Point mutations in a minibinder against bacterial cytidine deaminase

Target, bacterial cytidine deaminase: MPESILPVVTHKVADLPLADRLLVQAALTVRLRAHAPYSKFLVGAALHATEGKLFSGCNVENASYGLTNCAERTAIFSAVAAGEKTFSRLVIASAGGVTPCGACRQVLAEFAPNLSILLVDSDHPEQAIEVNLAHLLPGRFIFDRS

Starting minibinder: DEKEMNKLFDEYLLDMGNAKSKKEIRKLYKKYKKKFLSFNSDKLDEYLKDVKQTFEYFHDLTTN

In silico complex, binder last:
């Protein structure tokens, strides 16, 4: 018996606030700049600081996978370097609209443990799935403890 | 009016996301800013703020 279901909200991107629609387009566009020759899996991320400034990034793979840097980390590291430490929204764009990995969840949670995240499937970019970072910790395996 | 401004903003975002040069981005900004200024709406300033932020992001992102 599942113990819980991850609470998500599905949005039509056209119904989101303008700032969020910009974030979605930014993530979709920067995704195409990814360096992913090994996995062929392109990810883009766009991050809104609470003051309204936008930061973005894409994944940059390395032949040594421990040196691969995800899109989410690229975006938030740029924001911190620019002096921003509080965040209101993250968009992640990829094929399948995948959730952040555990390492990226930990990095994001350092600054915004309740961060609202929009997951966008680049093959169906008219929709976005909203999740809260707090619900991704402890993640998917808690829902399958049976 | 609001529905038409929303539709116009979505068109603007798509065009900006597909632009290949800073010149094209500046041209898109001027074109769409002019279209938004044709609306008589008390919300126009809010739209123009996001139109400008969109321009700044894509212009900075594009290296050509």
């Amino acid at each position: 018996m599942p113990e819980s279901i991850l609470p998500v909200v599905t949005h039509k991107v056209a119904d989101l606030p303008l700032a969020d629609r910009l974030l979605v387009q930014a993530a979709l566009t920067v995704r195409l700049r990814a360096h992913a020759p090994y996995s062929k899996f392109l990810v883009g991320a766009a991050l809104h600081a609470t003051e309204g400034k936008l930061f973005s990034g894409c994944n940059v793979e390395n032949a040594s996978y421990g040196l691969t840097n995800c899109a989410e980390r690229t975006a938030i590291f740029s924001a911190v370097a620019a002096g921003e430490k509080t965040f209101s929204r993250l968009v992640i764009a990829s094929a399948g609209g995948v959730t952040p990995c555990g390492a990226c969840r930990q990095v994001l949670a350092e600054f915004a443990p309740n961060l609202s995240i929009l997951l966008v499937d680049s093959d169906h970019p008219e929709q976005a799935i909203e999740v809260n970072l707090a619900h991704l910790l402890p993640g998917r395996f808690i829902f399958d403890r049976s | 009016d609001e529905k038409e401004m929303n539709k116009l903003f979505d068109e603007y975002l798509l065009d900006m996301g597909n632009a290949k040069s800073k010149k094209e981005i500046r041209k898109l900004y001027k074109k769409y800013k002019k279209k938004f200024l044709s609306f008589n709406s008390d919300k126009l300033d809010e739209y123009l703020k996001d139109v400008k932020q969109t321009f700044e992001y894509f212009h900075d992102l594009t290296t050509n």

All structures here are computed, and every effect on binding is a prediction drawn from them rather than a measurement.

1. The first mutant carries Y57V in helix 3 of the starting binder, which is the initial working design. Y57 rests against target A26, L54 and S56 and hydrogen-bonds to S56. The mutation is predicted to render the binder far less potent at binding the target, and it is not kept. No reliable bound arrangement emerges. Valine is probably too short to cover the surface under the ring, and it has no hydroxyl to offer the serine.

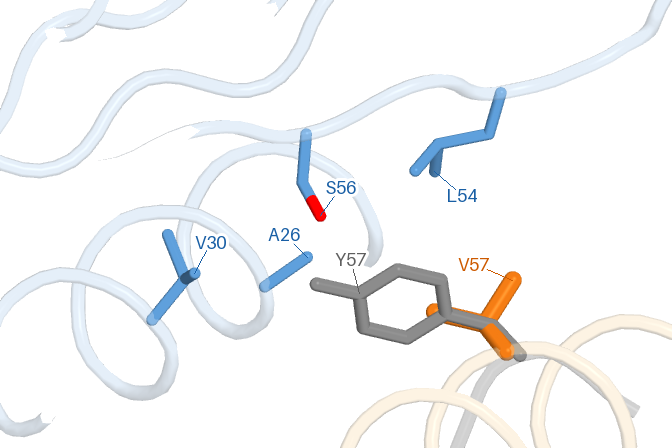
Binder mutation Y57V, with the old side chain in gray, the new one in orange, and target A26, V30, L54 and S56 in blue. These views use one predicted model apiece and draw its polar contacts as dashes; the description keeps to bonds found in a majority of the models.

2. F58L changes the next residue of helix 3, whose ring lies against target Q25 and T29. Carrying it, the binder forms a much weaker predicted interaction than the working design, so F58 stays. The mutant cannot be placed on the target with confidence. Leucine preserves hydrophobic character, which suggests that the reach or flat face of the ring also matters.

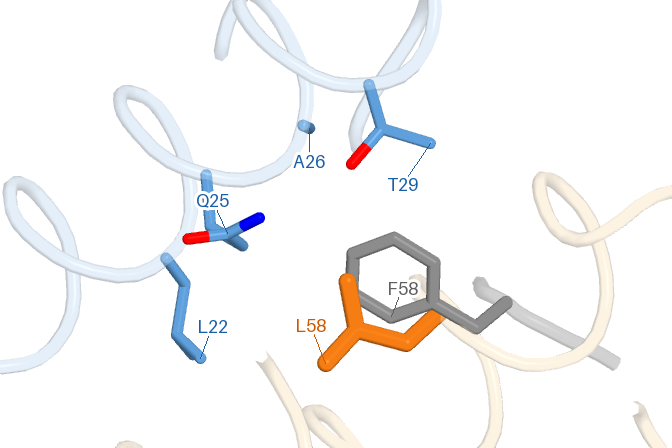
Binder mutation F58L with target L22, Q25, A26 and T29.

3. Y47D puts an acidic residue in place of a helix 3 tyrosine that contacts target L18. Modelling suggests that this greatly hinders recognition of the target, and the mutation is dropped. The complex is too uncertain to assign new contacts. A short, charged side chain is probably a poor cover for a leucine, since burying a carboxylate strips away its water.

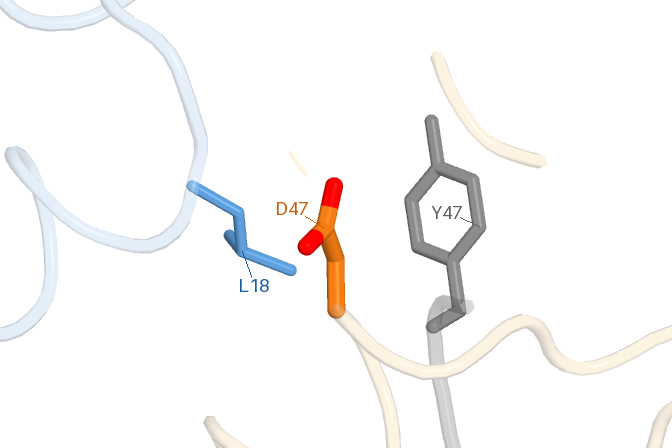
Binder mutation Y47D beside target L18.

4. L13Y alters helix 1, where L13 sits against target R21, L22 and Q25. The predicted interface is far worse than that of the working design, which stands. No dependable binding mode is found. The space among these three target residues may be unable to take a long, rigid phenol without pushing the helix away.

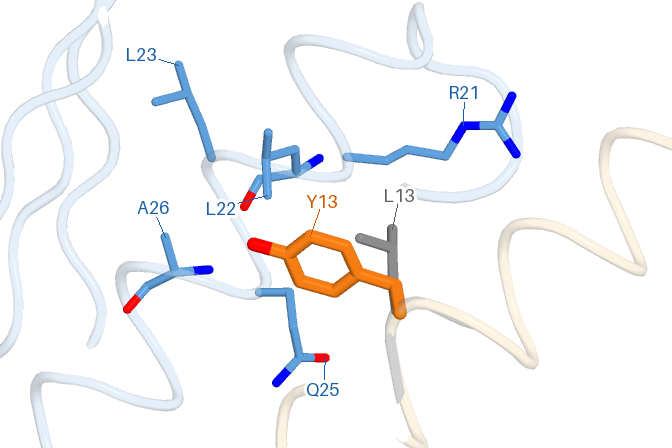
The L13Y mutant laid onto the working design's pose, with target R21, L22, L23, Q25 and A26.

5. L13I exchanges the same leucine, in contact with target R21, L22 and Q25, for its isomer. The binder is expected to be about as potent at binding as the working design, and L13 is retained. Isoleucine meets the same three residues. The site apparently accepts different branching when volume and aliphatic character are conserved.

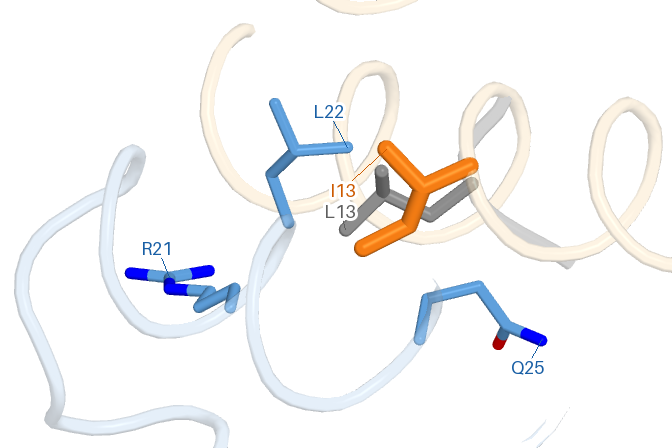
Binder mutation L13I with target R21, L22 and Q25.

6. L61G removes a side chain at the end of helix 3. L61 leans on target R33 and also hydrogen-bonds to it through the binder backbone. With glycine, the computed interaction is far weaker, and the working design is unchanged. The mutant has no well-defined placement. Although glycine could in principle make the backbone bond, it gives up the side-chain packing and may let the helix end fray.

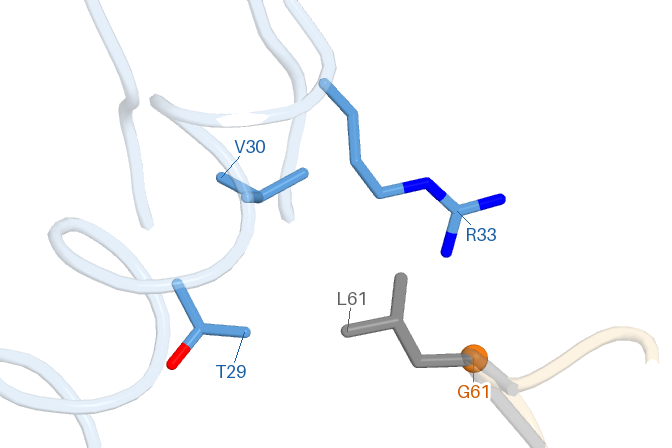
The L61G mutant superimposed on the working design's pose, with target T29, V30 and R33.

7. Q53M replaces a helix 3 glutamine that touches target L22 and hydrogen-bonds to the backbone of target G52. Our model suggests that recognition suffers severely, so the mutation is set aside. Methionine still contacts L22 but makes no bond to G52. Losing that polar link with no new contact in exchange is a plausible cause.

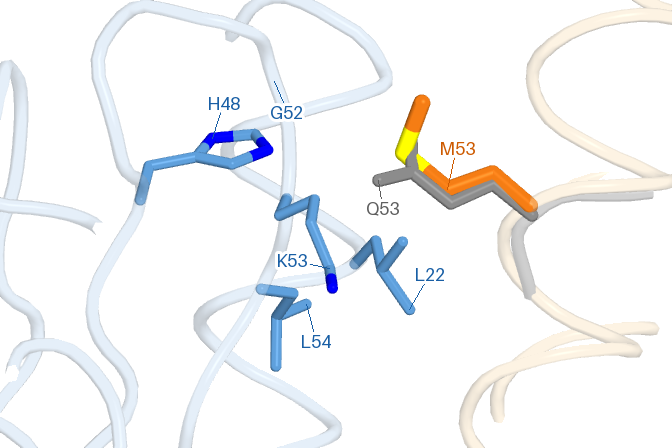
Binder mutation Q53M with target L22, H48, G52, K53 and L54.

8. T54F introduces an aromatic ring in helix 3 where threonine meets target L22. The interface is expected to be much poorer than that of the working design, and the mutation is not adopted. New contacts cannot be read reliably. The helix probably passes too close to the target here to accommodate a phenyl ring, however well its chemistry suits a leucine.

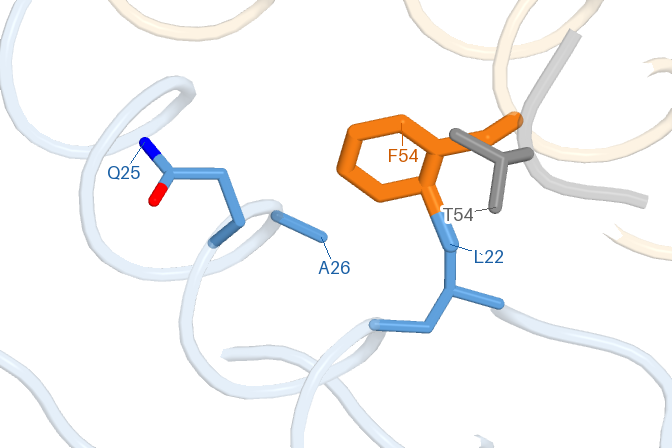
Binder mutation T54F with target L22, Q25 and A26.

9. L13F returns to the helix 1 leucine lying against target R21, L22 and Q25. It leaves the binder with far lower predicted binding potency, and leucine stays. As with tyrosine, no convincing complex forms in the model. Because phenylalanine lacks the hydroxyl and isoleucine is tolerated, the bulk and shape of the ring are the likely problem.

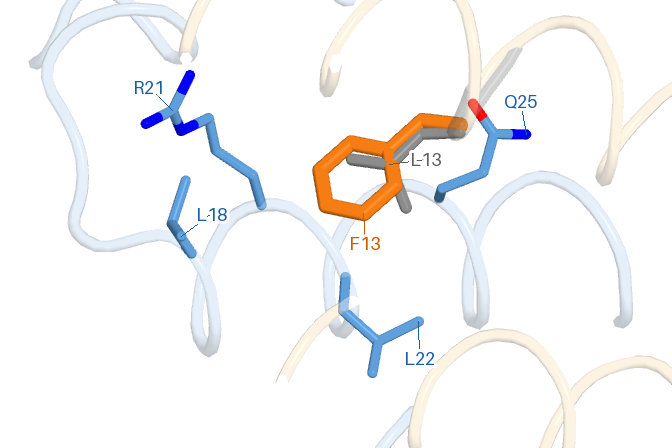
The L13F mutant overlaid on the working design's pose, with target L18, R21, L22 and Q25.

10. G17N adds a side chain to helix 1 at a glycine that only grazes target Q25 and T29. The mutant's modelled interaction is much weaker than that of the working design, so it is discarded. Its position on the target is uncertain. Glycine may permit a close approach that an asparagine obstructs, even with polar partners nearby.

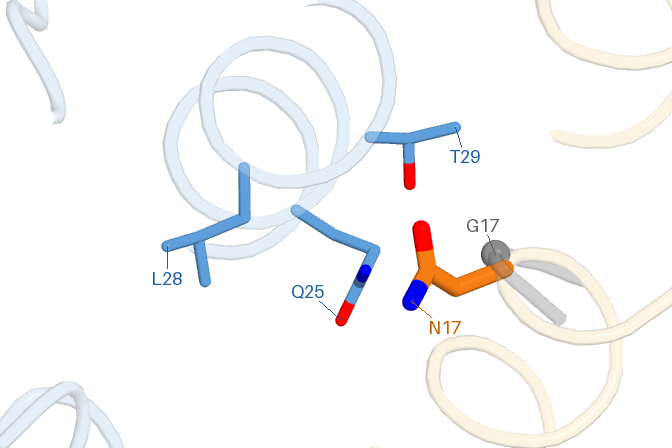
The G17N mutant laid onto the working design's pose, with target Q25, L28 and T29.

11. Q53K places a positive charge where the helix 3 glutamine contacts target L22 and bonds to the backbone of target G52. Modelling suggests little effect on recognition, and Q53 remains. Lysine preserves both contacts and adds a hydrogen bond to target H48. Its ability to donate hydrogen bonds may explain why it is tolerated where methionine is not, although the extra bond brings no evident gain.

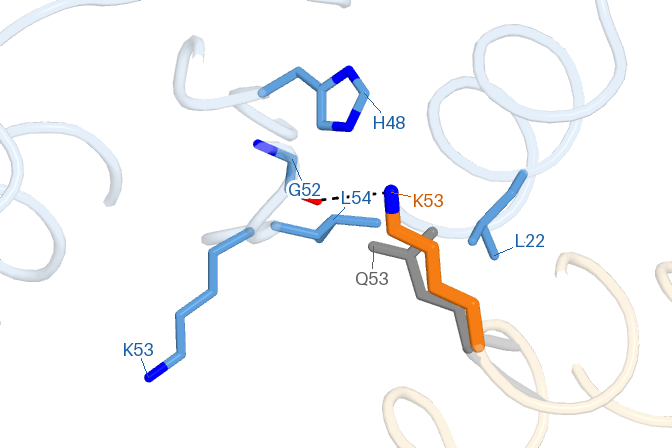
Binder mutation Q53K with target L22, H48, G52, K53 and L54.

12. T54A shortens the helix 3 threonine that abuts target L22. The predicted interface is better, and this mutant becomes the working design. Alanine keeps the contact with L22, which binder F58 now reaches as well. Taken with T54F, this suggests that a small residue lets the neighboring ring settle against the target. Alanine's greater preference for helices may also contribute.

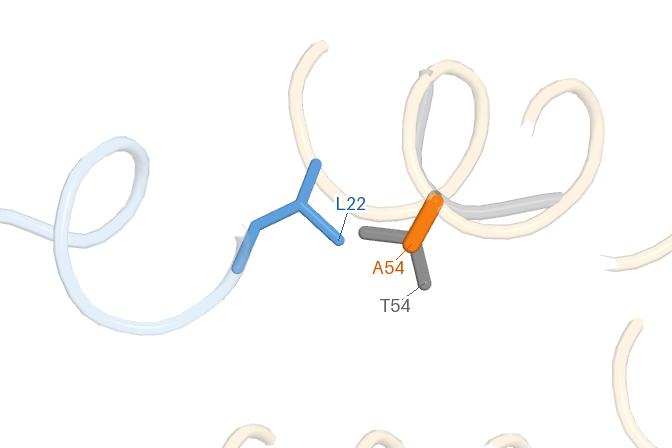
Binder mutation T54A beside target L22.

13. Y47R, made in the T54A background, substitutes a basic residue for the helix 3 tyrosine on target L18. It is predicted to make the binder far less potent at binding and is not carried forward. Arginine finds no consistent partner, and contacts shift elsewhere. Binder N6 loses its hydrogen bond to target R21, and binder L13 leaves target L22 and Q25. Meanwhile the backbone of binder G17 bonds to target T29, and binder Q53 and Y57 pick up target L18 and L22, respectively. Since either charge fares badly at position 47, nonpolar contact with L18 probably helps seat the binder.

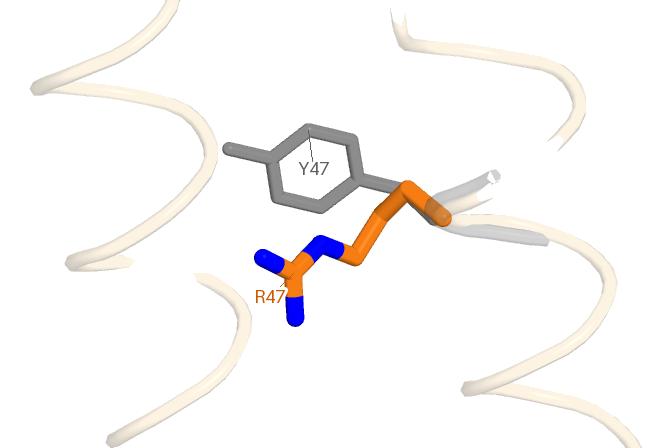
Mutation Y47R, with the previous binder laid onto the new pose and no target residue near enough to be drawn.

14. Y57L puts an aliphatic residue in place of the helix 3 tyrosine that covers target A26, L54 and S56 and bonds to S56. Carrying it, the binder has a far weaker computed interaction than the working design, so Y57 is kept. Leucine touches target L22, A26 and L54 but not S56. Binder Q53 gains target L54 and binder F58 gains target A26, while binder L61 no longer packs against target R33. As with valine, the missing ring and hydroxyl are the likely cause, and the added packing does not appear to compensate.

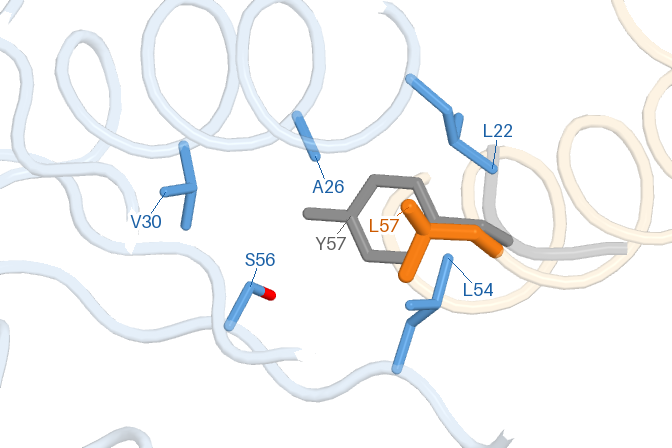
Binder mutation Y57L with target L22, A26, V30, L54 and S56.

15. T62Q lies in the loop after helix 3, where threonine just brushes target R33. The predicted interface is about equal to that of the working design, which keeps T62. Glutamine's contact with R33 is equally marginal. This position seems too peripheral for an exchange of neutral polar residues to matter.

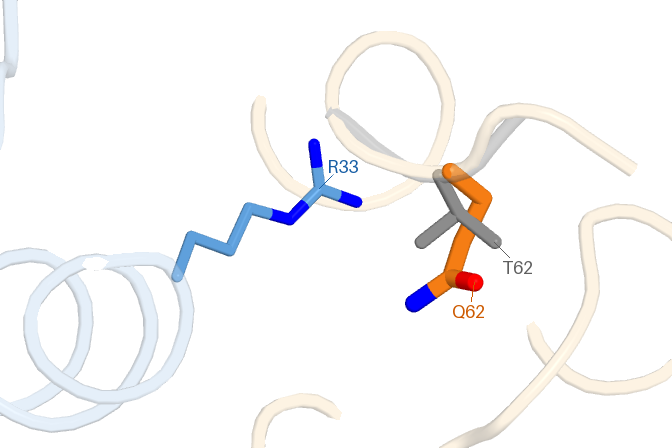
Binder mutation T62Q beside target R33.

16. G17E places glutamate at the helix 1 glycine that lightly contacts target Q25 and T29. Our model suggests that it strongly hinders recognition, and glycine is retained. Glutamate hydrogen-bonds to Q25, but binder N6 loses its bond to target R21 and binder F58 parts from target L22 and Q25. As inferred for asparagine, a side chain here may wedge the surfaces apart, costing more than a local bond returns.

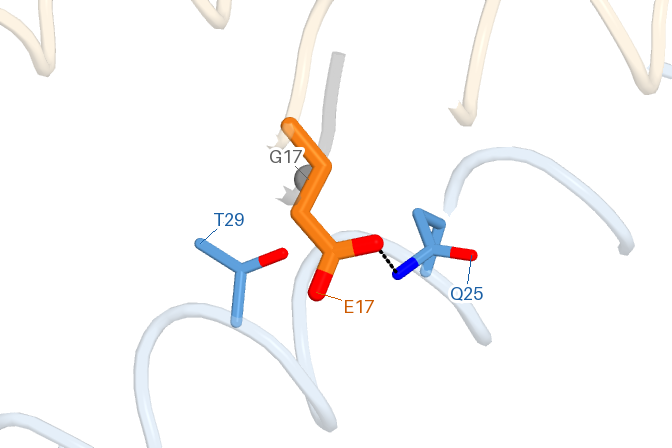
Binder mutation G17E with target Q25 and T29.

17. D50V swaps a helix 3 aspartate lying against target L18 for a nonpolar residue of similar size. It is predicted to render the binder more potent at binding and joins T54A in the working design. Valine contacts both target L18 and L22, while binder F9 gains target R21 and binder F58 gains target A26. Binder Q53 gives up its contact with L22 and its bond to target G52, so that bond appears dispensable in this setting. The likely benefit is hydrophobic packing on the two leucines in place of a charge that is costly to bury.

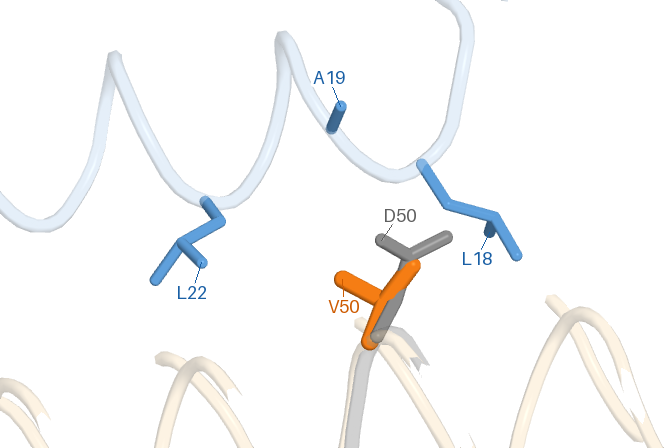
Binder mutation D50V with target L18, A19 and L22.

The best design overall carries T54A and D50V. It is predicted to bind far better than the starting minibinder, and its interface is modelled with confidence.

Final sequence: DEKEMNKLFDEYLLDMGNAKSKKEIRKLYKKYKKKFLSFNSDKLDEYLKVVKQAFEYFHDLTTN

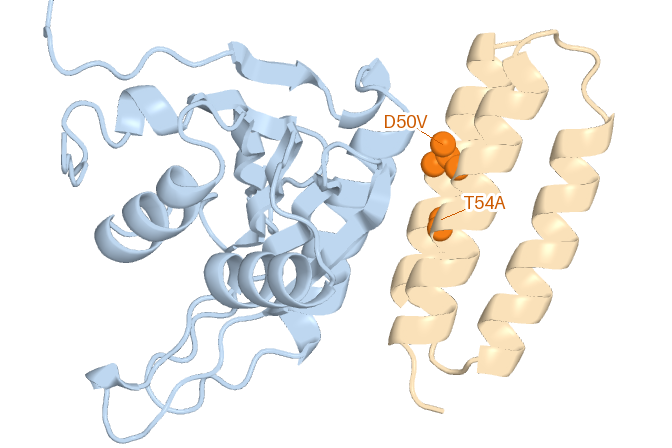
The whole final complex, with the target in pale blue, the binder in pale orange, and the side chains changed by T54A and D50V as orange spheres.

The predictions favor a binder that fits closely around target L18 and L22 with nonpolar side chains. In the binder, this means valine rather than aspartate at position 50, a small alanine at 54, and leucine or isoleucine at 13. Aromatic residues surround this center: binder F9 and Y47 cover target L18, binder F58 spans target L22, Q25, A26 and T29, and binder Y57 lies over target A26 and L54 while bonding to S56. At the end of helix 3, binder L61 engages target R33. Binder N6 and D10 hold target R21 through a hydrogen bond and a salt bridge, although no mutant tests these two residues or F9.

The predictions disfavor aromatic rings at binder position 13, phenylalanine at 54, either charge at 47, aliphatic replacements for the rings at 57 and 58, and glycine at 61. Position 17 does better as glycine than with either polar side chain tried, and position 53 prefers a hydrogen-bond donor as long as it reaches target G52. Across these mutants, predicted binding gains come from compact nonpolar residues facing the target's leucines, while added hydrogen bonds bring no clear benefit.